# Designing an antibody against a DZANK-type domain

An arginine in a surface loop marks this site on our target, a DZANK-type domain-containing protein from Bacillales. In the starting design, an antibody Fv, both chains converge on it: nonpolar side chains flank it and the neighbouring isoleucine, while a light-chain aspartate pairs with its charge.

The target sequence is: MADKDELQTCVRCKYVAVKEDKYCIRCGAPLKNRCTKEKSLMHKGCYKVNKADAKFCADCGTETTFNQLGLI

The starting design is: VH: QVQLQQSGPELVKPGVSVKISCKASGYTSIFYVIYWVKQRPGQGLEWIGWIVVNAGVTKYNEKFKGKATLTADTSSSTASMQLSSLTSEDSAVYFCARPDIPGVWYWGQGTSVTVSS VL: DIVLTQSPASLAVSLGQRATISCRASESLISRGNIDLNWYQQKPGQPPKLLIYRVSNLASGIPARFSGSGSRTDFTLTINPVEADDVATYYCQQLQYSSLTFGSGTKLEIK

The two are predicted to dock like this:
Amino acid sequence: MADKDELQTCVRCKYVAVKEDKYCIRCGAPLKNRCTKEKSLMHKGCYKVNKADAKFCADCGTETTFNQLGLI
Amino acid sequence: QVQLQQSGPELVKPGVSVKISCKASGYTSIFYVIYWVKQRPGQGLEWIGWIVVNAGVTKYNEKFKGKATLTADTSSSTASMQLSSLTSEDSAVYFCARPDIPGVWYWGQGTSVTVSS
Amino acid sequence: DIVLTQSPASLAVSLGQRATISCRASESLISRGNIDLNWYQQKPGQPPKLLIYRVSNLASGIPARFSGSGSRTDFTLTINPVEADDVATYYCQQLQYSSLTFGSGTKLEIK
């Protein structure tokens, strides 16, 4: 029996996706609300997965993916 | 309105490759997924794979791994499918399709590929 | 992964009568109460046309004589009353669990 208890809901179209998915297979929106701080010569980057309603990363204060893309 | 314009029909010999394009136009989100579907004459619909266009992430029906390669070019709003090492079994109409909000799917017109010796 | 089995493969129905098409899934399609099981109509030379989404919802512009029902593994498309424009092949389709599958199709004819 597949483990379907670990599910996530697309914030854009409400499709219920399996936990492992990184993108919604219906609408293409990202399913994880990651920090958008990119790796550079000066920084490692931050890719923390934040709560779906977070506009800014709890670790570094950088805009989250969902906020940057207008999903929240 | 969203439209999916597919490339024209292909008449080719066995053993070559062909690339079918699917260009999205109209008002669209930057996020979308393109599904590719095969239909042989008089036969049902067969899912080939999908591509998340904004990220290039793909998944294939196991039957089509090694046969189909899905790519996307976001700058031109075009998704493409390459079919390799064509045989007569690849003769079909190929559709691209894009799901949207619940209750809405956009379909291309289909691209006929005919493989003949 | 998920196999959708349609029955019958074809049927002939008189104008004004009821047509019933069945689709059985090889495993349950429920995810948090959502079932992404859809129905399509296809006429020769045309792409498929969405009729019903998420089991029982009419797609935009589809007349109310089309309806869907079902749960878990057993799903039904009903056309009542059947009209001449309904001559087509009908497919069930699922988009659950990261893959898309179609049923084998049911050809509807008017007798």
């Amino acid at each position: 029996m597949a483990d379907k208890d670990e599910l996530q809901t697309c914030v854009r179209c409400k499709y219920v996706a399996v936990k492992e998915d990184k993108y919604c297979i219906r609408c293409g929106a990202p399913l994880k609300n990651r920090c958008t701080k990119e790796k550079s010569l000066m920084h490692k980057g931050c890719y923390k997965v934040n709560k779906a309603d977070a506009k800014f990363c709890a670790d570094c204060g950088t805009e989250t993916t969902f906020n940057q893309l207008g999903l929240i | 309105q969203v439209q999916l314009q597919q490339s024209g029909p292909e008449l080719v010999k066995p053993g070559v490759s062909v690339k079918i394009s699917c260009k999205a136009s109209g008002y669209t989100s930057i996020f979308y997924v393109i599904y590719w579907v095969k239909q042989r004459p008089g036969q049902g619909l067969e899912w080939i794979g999908w591509i998340v266009v904004n990220a290039g992430v793909t998944k294939y029906n196991e039957k089509f791994k090694g046969k189909a390669t899905l790519t996307a070019d976001t700058s031109s709003s075009t998704a493409s499918m390459q079919l390799s090492s064509l045989t007569s079994e690849d003769s079909a109409v190929y559709f691209c399709a894009r799901p949207d909000i619940p209750g809405v799917w956009y379909w291309g017109q289909g691209t006929s590929v005919t493989v003949s010796s | 992964d998920i196999v959708l089995t349609q029955s019958p493969a074809s049927l002939a129905v008189s104008l004004g009568q009821r047509a019933t098409i069945s689709c059985r899934a090889s495993e349950s399609l429920i995810s948090r109460g959502n079932i992404d099981l859809n129905w399509y109509q296809q006429k020769p030379g045309q792409p498929p046309k969405l009729l019903i989404y998420r089991v029982s919802n009419l797609a935009s512009g589809i007349p109310a004589r089309f309806s869907g029902s079902g749960s878990r593994t057993d799903f039904t498309l009903t056309i009542n009353p059947v009209e001449a424009d309904d001559v087509a092949t009908y497919y069930c389709q699922q988009l659950q669990y990261s893959s898309l599958t179609f049923g084998s199709g049911t050809k509807l004819e008017i007798k």

Every structure here, and every gain, loss or tie, is a computational estimate rather than a measurement. Numbering runs sequentially along each chain. Binder residues are labelled heavy or light, and unlabelled residues belong to the target. Each mutant is compared with the working design, the best one so far.

## Around the Ile25 and Arg26 loop

We begin with light Arg32 to Lys and light Ser98 to Thr. The arginine lies against Leu7 and Val16 and hydrogen-bonds to the Leu7 backbone; the serine grazes Tyr15, Asp21 and Ile25. For this pair, predicted binding is lower. No reliable pose emerges, so we can only suspect that lysine poorly replaces arginine's broad, hydrogen-bonding tip.

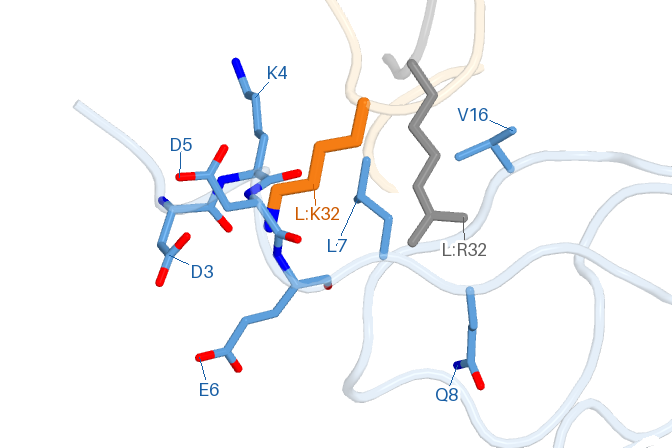
Light Arg32 to Lys on the earlier pose near Leu7 and Val16, with the old side chain gray, the new orange and target residues blue. Throughout, dashed lines are the polar contacts of just the one model drawn; the discussion ignores those that don't recur across predictions.

Next come heavy Val33 to Gln and light Glu27 to Trp. The valine rests on Ile25 and Arg26, while the glutamate has no lasting target contact. Note that these edits are expected to weaken the complex. The binder's placement is uncertain, but a longer, polar side chain may suit Ile25 less well than compact valine.

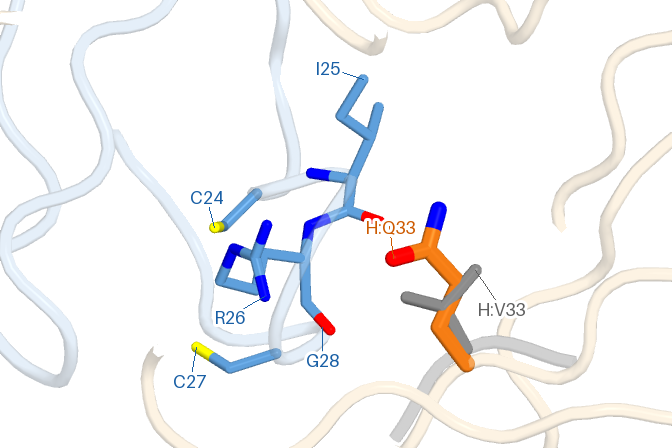
Heavy Val33 to Gln on the earlier pose, beside Ile25 and Arg26.

Now take heavy Tyr32 to Gln, heavy Val57 to Pro and light Asp36 to Pro. The tyrosine brushes Cys27 and Gly28, the valine has no regular partner, and the aspartate forms the salt bridge with Arg26. With these edits, the binder is predicted to hold the target less firmly. There is no dependable structure, though proline cannot form a salt bridge and may distort either loop.

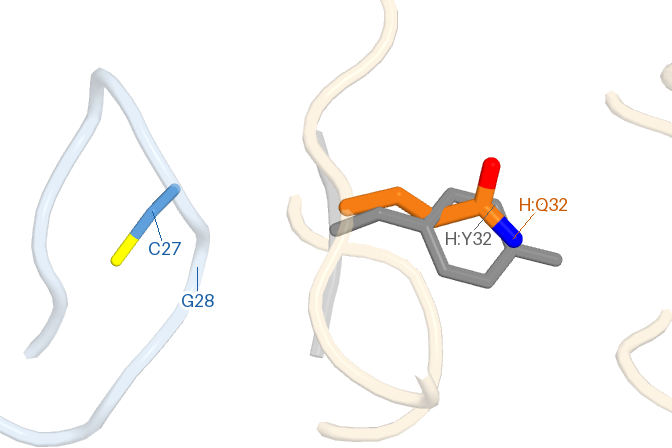
Heavy Tyr32 to Gln, beside Cys27 and Gly28.

Heavy Ile30 to Leu and heavy Pro99 to His replace an isoleucine without steady contact and a proline lying against Arg26. This mutant is predicted to be roughly affinity-preserving, and we keep the starting design. The histidine touches Cys13 and Arg26, and contacts with Arg12 and Arg26 appear elsewhere, while light Arg32 leaves Val16. The gains and the loss may cancel.

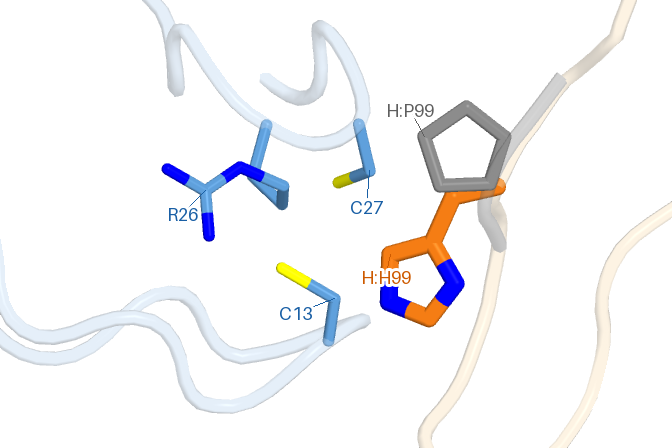
Heavy Pro99 to His near Cys13 and Arg26, with the old binder laid onto the new pose.

## The first heavy and light loops

Consider heavy Phe31 to Glu with light Leu95 to Tyr. The phenylalanine contacts Pro30 and Leu69, and the leucine contacts Ile25 and Arg26. The binder with these edits is predicted to underperform the working design. Its pose is unresolved; charge on a nonpolar patch or crowding at Ile25 could be responsible.

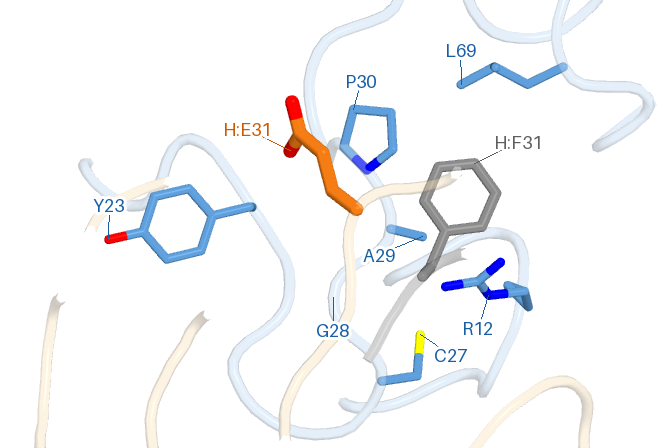
Heavy Phe31 to Glu, near Arg12, Pro30 and Leu69.

Heavy Phe31 to Leu replaces the same ring, this time alongside light Asn34 to Tyr, where the asparagine only skims Val16. For this pair, predicted binding is much higher, and both edits enter the working design. Heavy Leu31 nestles against Arg12 and Ala29, its backbone hydrogen-bonding to Arg12. Light Tyr34 covers Tyr15 and Val16 and bonds to the Val16 backbone. Arg26 loses its salt bridge with light Asp36 but gains a bond to the heavy Asp100 backbone. A better fit at Arg12 and a ring against the target's strand may both contribute.

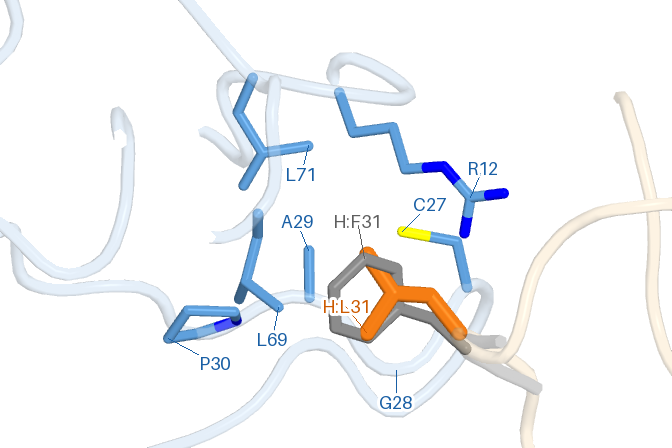
Heavy Phe31 to Leu, among Arg12, Ala29, Pro30 and Leu69.

Heavy Tyr35 to Gln and light Tyr34 to Leu exchange two rings that hydrogen-bond to the target's backbone, at Ile25 and Val16 respectively. These edits are expected to weaken the complex greatly. No trustworthy pose is available, but leucine has no hydrogen-bonding side chain, and glutamine may not reach as far as tyrosine.

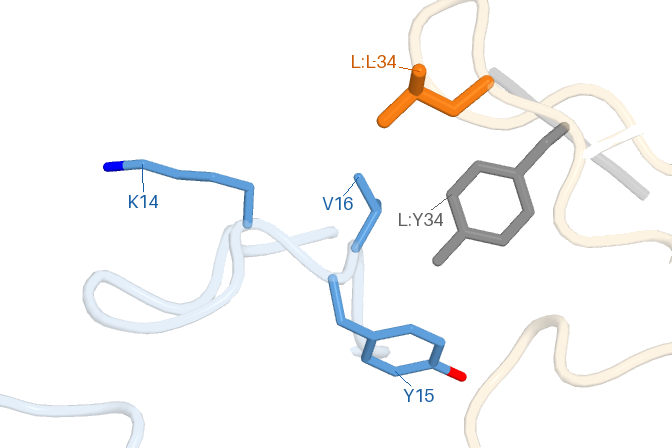
Light Tyr34 to Leu, beside Lys14, Tyr15 and Val16.

Another mutant combines heavy Leu31 to Asp with light Asp36 to Met. The leucine sits on Arg12 and Ala29, and the aspartate now just brushes Tyr15. With these edits, the binder is predicted to hold on far less firmly. The geometry is uncertain, but an acid near Arg12 may be a poor trade for leucine's packing, and methionine removes a charge that could offset Arg26.

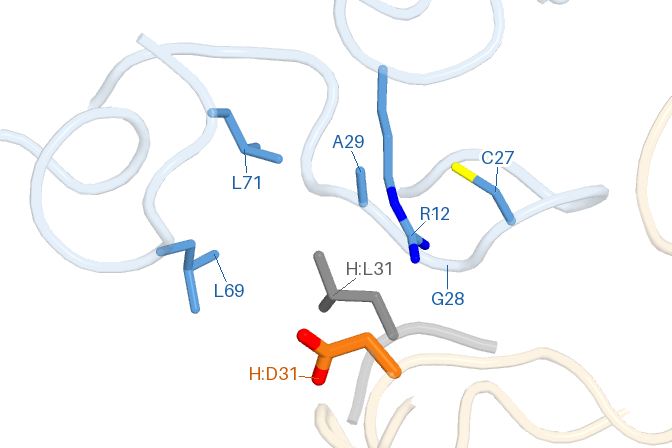
Heavy Leu31 to Asp on the earlier pose, near Arg12 and Ala29.

## Packing at Val16, Tyr23 and Ile25

Light Arg32 to Lys returns, paired with light Leu95 to Gly. Here the arginine spans Leu7, Val16 and Val18 and bonds to the Val16 backbone, while the leucine touches Ile25. This mutant is computed to be strongly affinity-lowering. Lysine keeps only the Val16 contacts, and glycine leaves Ile25, scarcely reaching Tyr15. Lost packing at both positions is the likely cost.

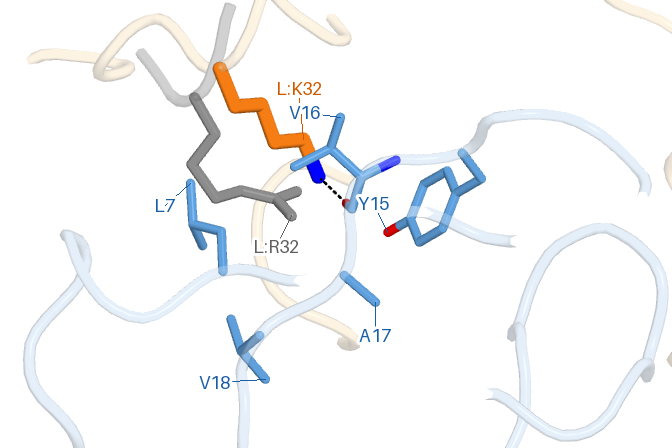
Light Arg32 to Lys, near Leu7, Val16 and Val18.

Heavy Leu31 to Phe and heavy Val57 to Asp alter the leucine on Arg12 and Ala29 and a valine that now meets Tyr23. This binder is predicted to fall far short of the working design. Phenylalanine spreads onto Gly28, Leu69 and Leu71 but lacks the backbone bond to Arg12, and aspartate puts a charge against the Tyr23 ring. Either could hurt: wider contact need not mean better fit.

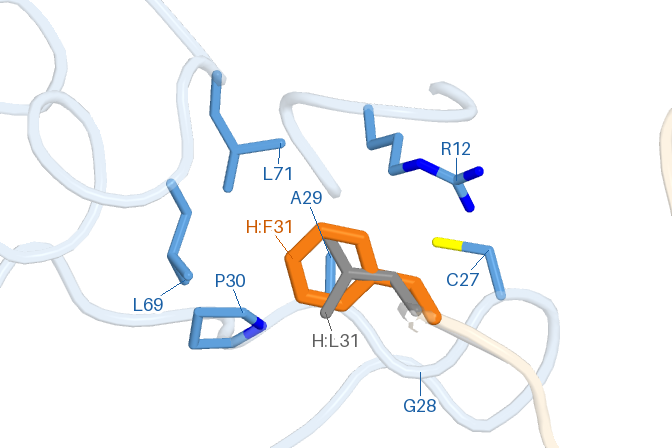
Heavy Leu31 to Phe, among Arg12, Gly28, Ala29, Leu69 and Leu71.

Now try heavy Val33 to Tyr with light Tyr34 to Met. The valine contacts Ile25; the outgoing tyrosine lies on Tyr15 and Val16 and bonds to the latter's backbone. For this pair, predicted binding is much lower. Without a settled pose, we can only infer crowding near Ile25, a penalty for losing the ring and its hydrogen bond, or both.

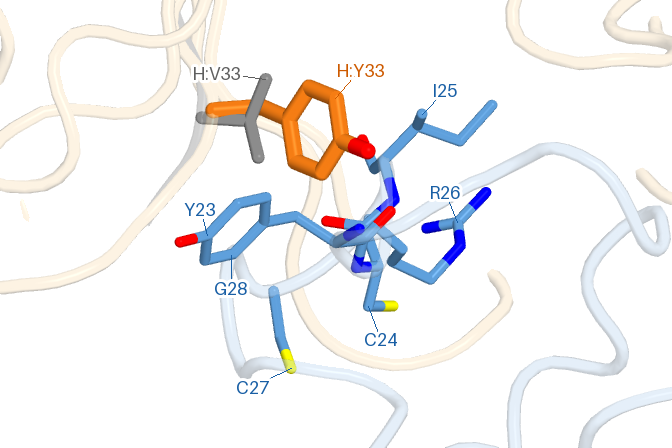
Heavy Val33 to Tyr on the earlier pose, beside Ile25 and Arg26.

Heavy Tyr32 to Arg comes with light Leu95 to Asp. The tyrosine shares a backbone-to-backbone hydrogen bond with Cys27, and the leucine covers Ile25. Note that this combination is expected to weaken the complex. The arginine touches Cys27 but brings its positive charge near Arg12, which parts from heavy Ser29 and heavy Leu31. The aspartate leaves Ile25. Repulsion and lost nonpolar contact are both plausible causes.

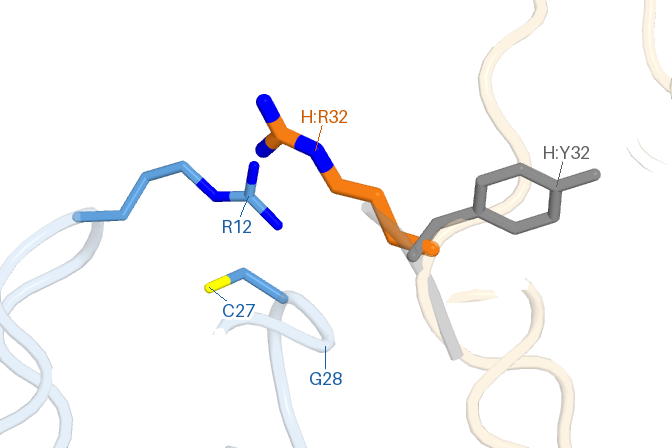
Heavy Tyr32 to Arg, near Arg12, Cys27 and Gly28.

## From Asp21 across to Leu7

Take heavy Pro99 to Gln and light Ser98 to Gly. The proline leans on Arg26, and the serine now hydrogen-bonds to Asp21. With these edits, the binder's predicted hold is far weaker. No pose can be assigned confidently. Glycine lacks the hydroxyl for Asp21, and since histidine is tolerated at heavy position 99 in an earlier mutant, we cannot simply blame the loss of proline.

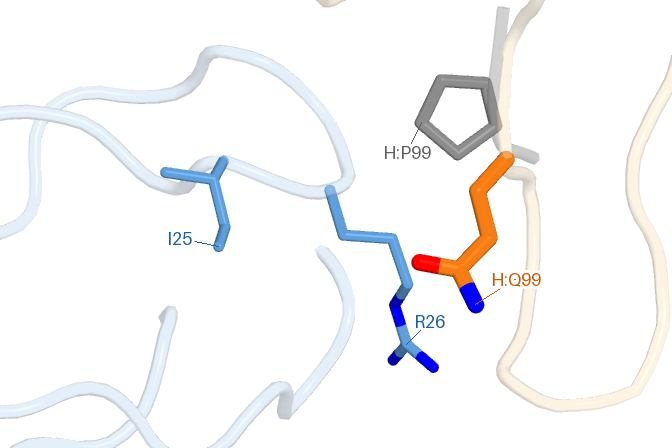
Heavy Pro99 to Gln, beside Ile25 and Arg26.

Heavy Asn54 to His and light Tyr34 to His change an asparagine that grazes Leu69 and the ring on Tyr15 and Val16. This mutant is predicted to be affinity-enhancing, and both edits are carried forward. Light His34 preserves the tyrosine's packing and hydrogen bond, while heavy His54 meets Tyr23 and bonds to the Gly28 backbone. Light Asp36 also gains a bond to Tyr15. The added contacts probably help, though neither edit is tested alone.

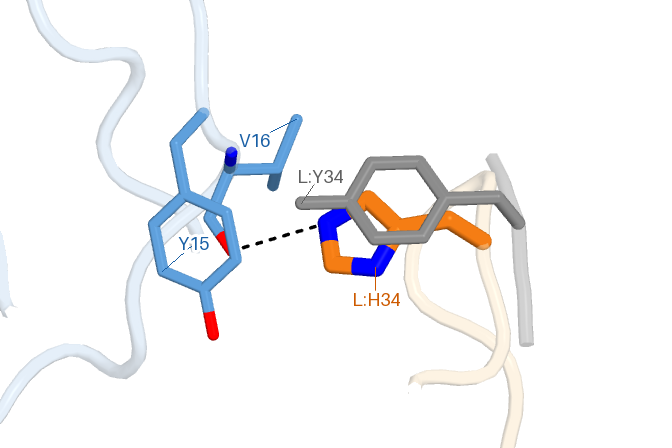
Light Tyr34 to His, beside Tyr15 and Val16.

Next are heavy Pro102 to Glu, light Ser31 to Leu and light Asp36 to Glu. The proline skims Arg26, the serine has no consistent partner, and the aspartate bonds to Tyr15. This binder is predicted to outbind the working design, and replaces it. Light Leu31 covers Leu7 and Val16, and light Glu36 lies along Tyr15 and forms a salt bridge with Arg26; heavy Glu102 stays marginal. New packing and the longer acid's reach seem to outweigh the losses, which include the heavy His54 bond to Gly28 and the light His34 contact with Tyr15.

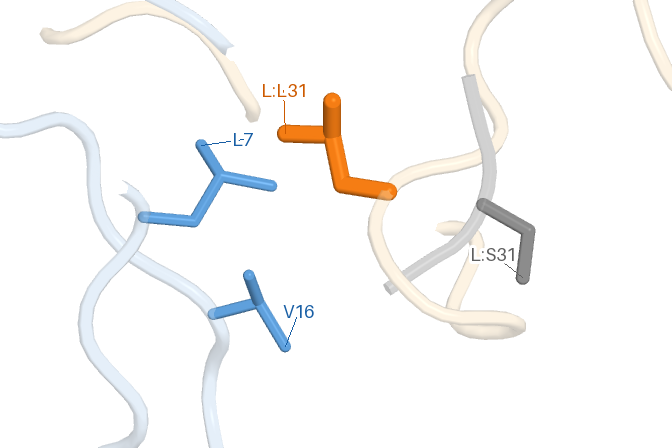
Light Ser31 to Leu near Leu7 and Val16, with the old binder laid onto the new pose.

## The Arg12 and Cys27 side

Consider heavy Leu31 to Gln, heavy Glu102 to Ser and light Tyr97 to Glu. The leucine contacts Arg12 and Ala29, the glutamate brushes Arg26, and the tyrosine rests on Lys4. For this trio, predicted binding is lower. Glutamine hydrogen-bonds to Arg12 without leucine's packing, light Glu97 meets Val18 instead of Lys4, and heavy Tyr32 loses its backbone bond to Cys27. A polar contact apparently cannot cover these losses.

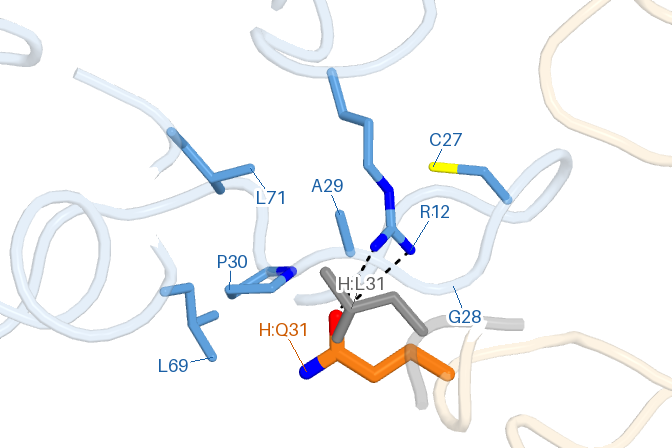
Heavy Leu31 to Gln, near Arg12, Cys27 and Ala29.

Heavy Leu31 to Ile, heavy Asp100 to Trp and light Leu31 to Val alter, respectively, the contact with Arg12 and Ala29, a glancing touch on Arg26, and the cover over Leu7 and Val16. These edits are expected to weaken the complex. Isoleucine retains leucine's contacts and tryptophan reaches Arg12 and Cys27, but the shorter valine misses Val16. Backbone bonds from heavy Tyr32 to Cys27 and heavy Ile101 to Arg26 disappear, perhaps because the bulky tryptophan displaces the loops.

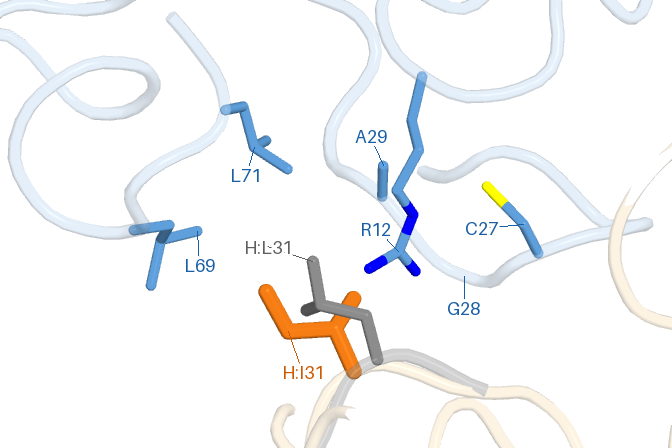
Heavy Leu31 to Ile, among Arg12, Gly28, Ala29 and Leu69.

Now take heavy Val33 to Leu, heavy His54 to Tyr and light Glu36 to Gly. The valine touches Ile25, the histidine Tyr23, and the glutamate both Tyr15 and Arg26. With these edits, the binder is predicted to grip less firmly. Leucine extends along Ile25 through Gly28, tyrosine trades Tyr23 for Leu69, and glycine makes no lasting contact. The missing salt bridge and Tyr23 contact may outweigh the extra packing.

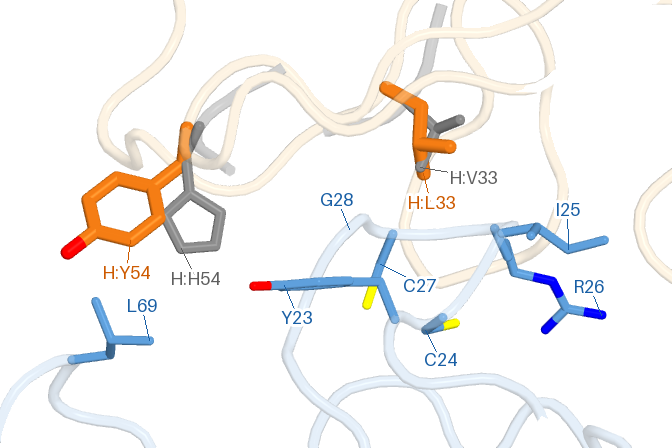
Heavy Val33 to Leu and heavy His54 to Tyr, near Tyr23, Ile25, Arg26 and Leu69.

## The whole interface

The best design overall carries heavy Leu31, His54 and Glu102 together with light Leu31, His34 and Glu36. It is predicted to bind far better than the start, and its interface is modelled with confidence.

Its sequence is: VH: QVQLQQSGPELVKPGVSVKISCKASGYTSILYVIYWVKQRPGQGLEWIGWIVVHAGVTKYNEKFKGKATLTADTSSSTASMQLSSLTSEDSAVYFCARPDIEGVWYWGQGTSVTVSS VL: DIVLTQSPASLAVSLGQRATISCRASESLILRGHIELNWYQQKPGQPPKLLIYRVSNLASGIPARFSGSGSRTDFTLTINPVEADDVATYYCQQLQYSSLTFGSGTKLEIK

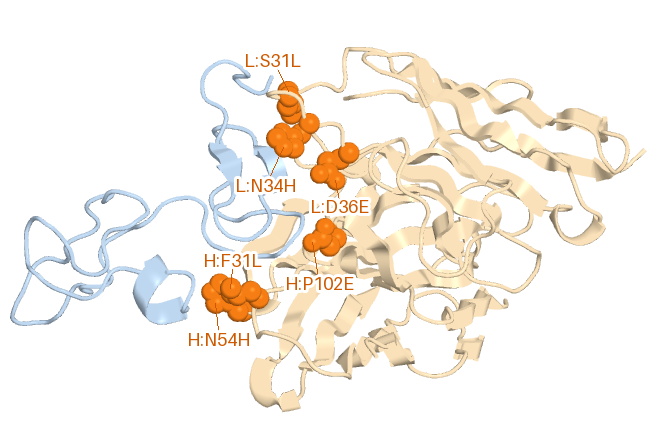
The final complex, with the target pale blue, the binder pale orange and side chains that differ from the start as orange spheres.

What does this target want from a binder? Because the edits come in groups, preferences at single positions are inferences. At the centre, the predictions favor nonpolar cover for Ile25 from heavy Val33, heavy Trp50 and light Leu95, with heavy Tyr35 bonding to its backbone. They favor an acid that reaches Arg26, as light Glu36 does, and intact backbone bonds from heavy Tyr32 and heavy Ile101.

Around that centre, they favor heavy Leu31 against Arg12 and Ala29, and heavy His54 and heavy Val57 against Tyr23. Leu7 and Val16 suit light Leu31 and light Arg32, helped by a polar ring, histidine or tyrosine, at light position 34. Light Ser98 supplies a hydroxyl for Asp21, and light Tyr97 a ring for Lys4.

The predictions argue against acids in place of packing residues, positive charge beside Arg12, larger side chains at heavy position 33, and glycine where a side chain holds a contact. Extra packing appears to be a poor bargain when it costs backbone hydrogen bonds without a compensating polar contact.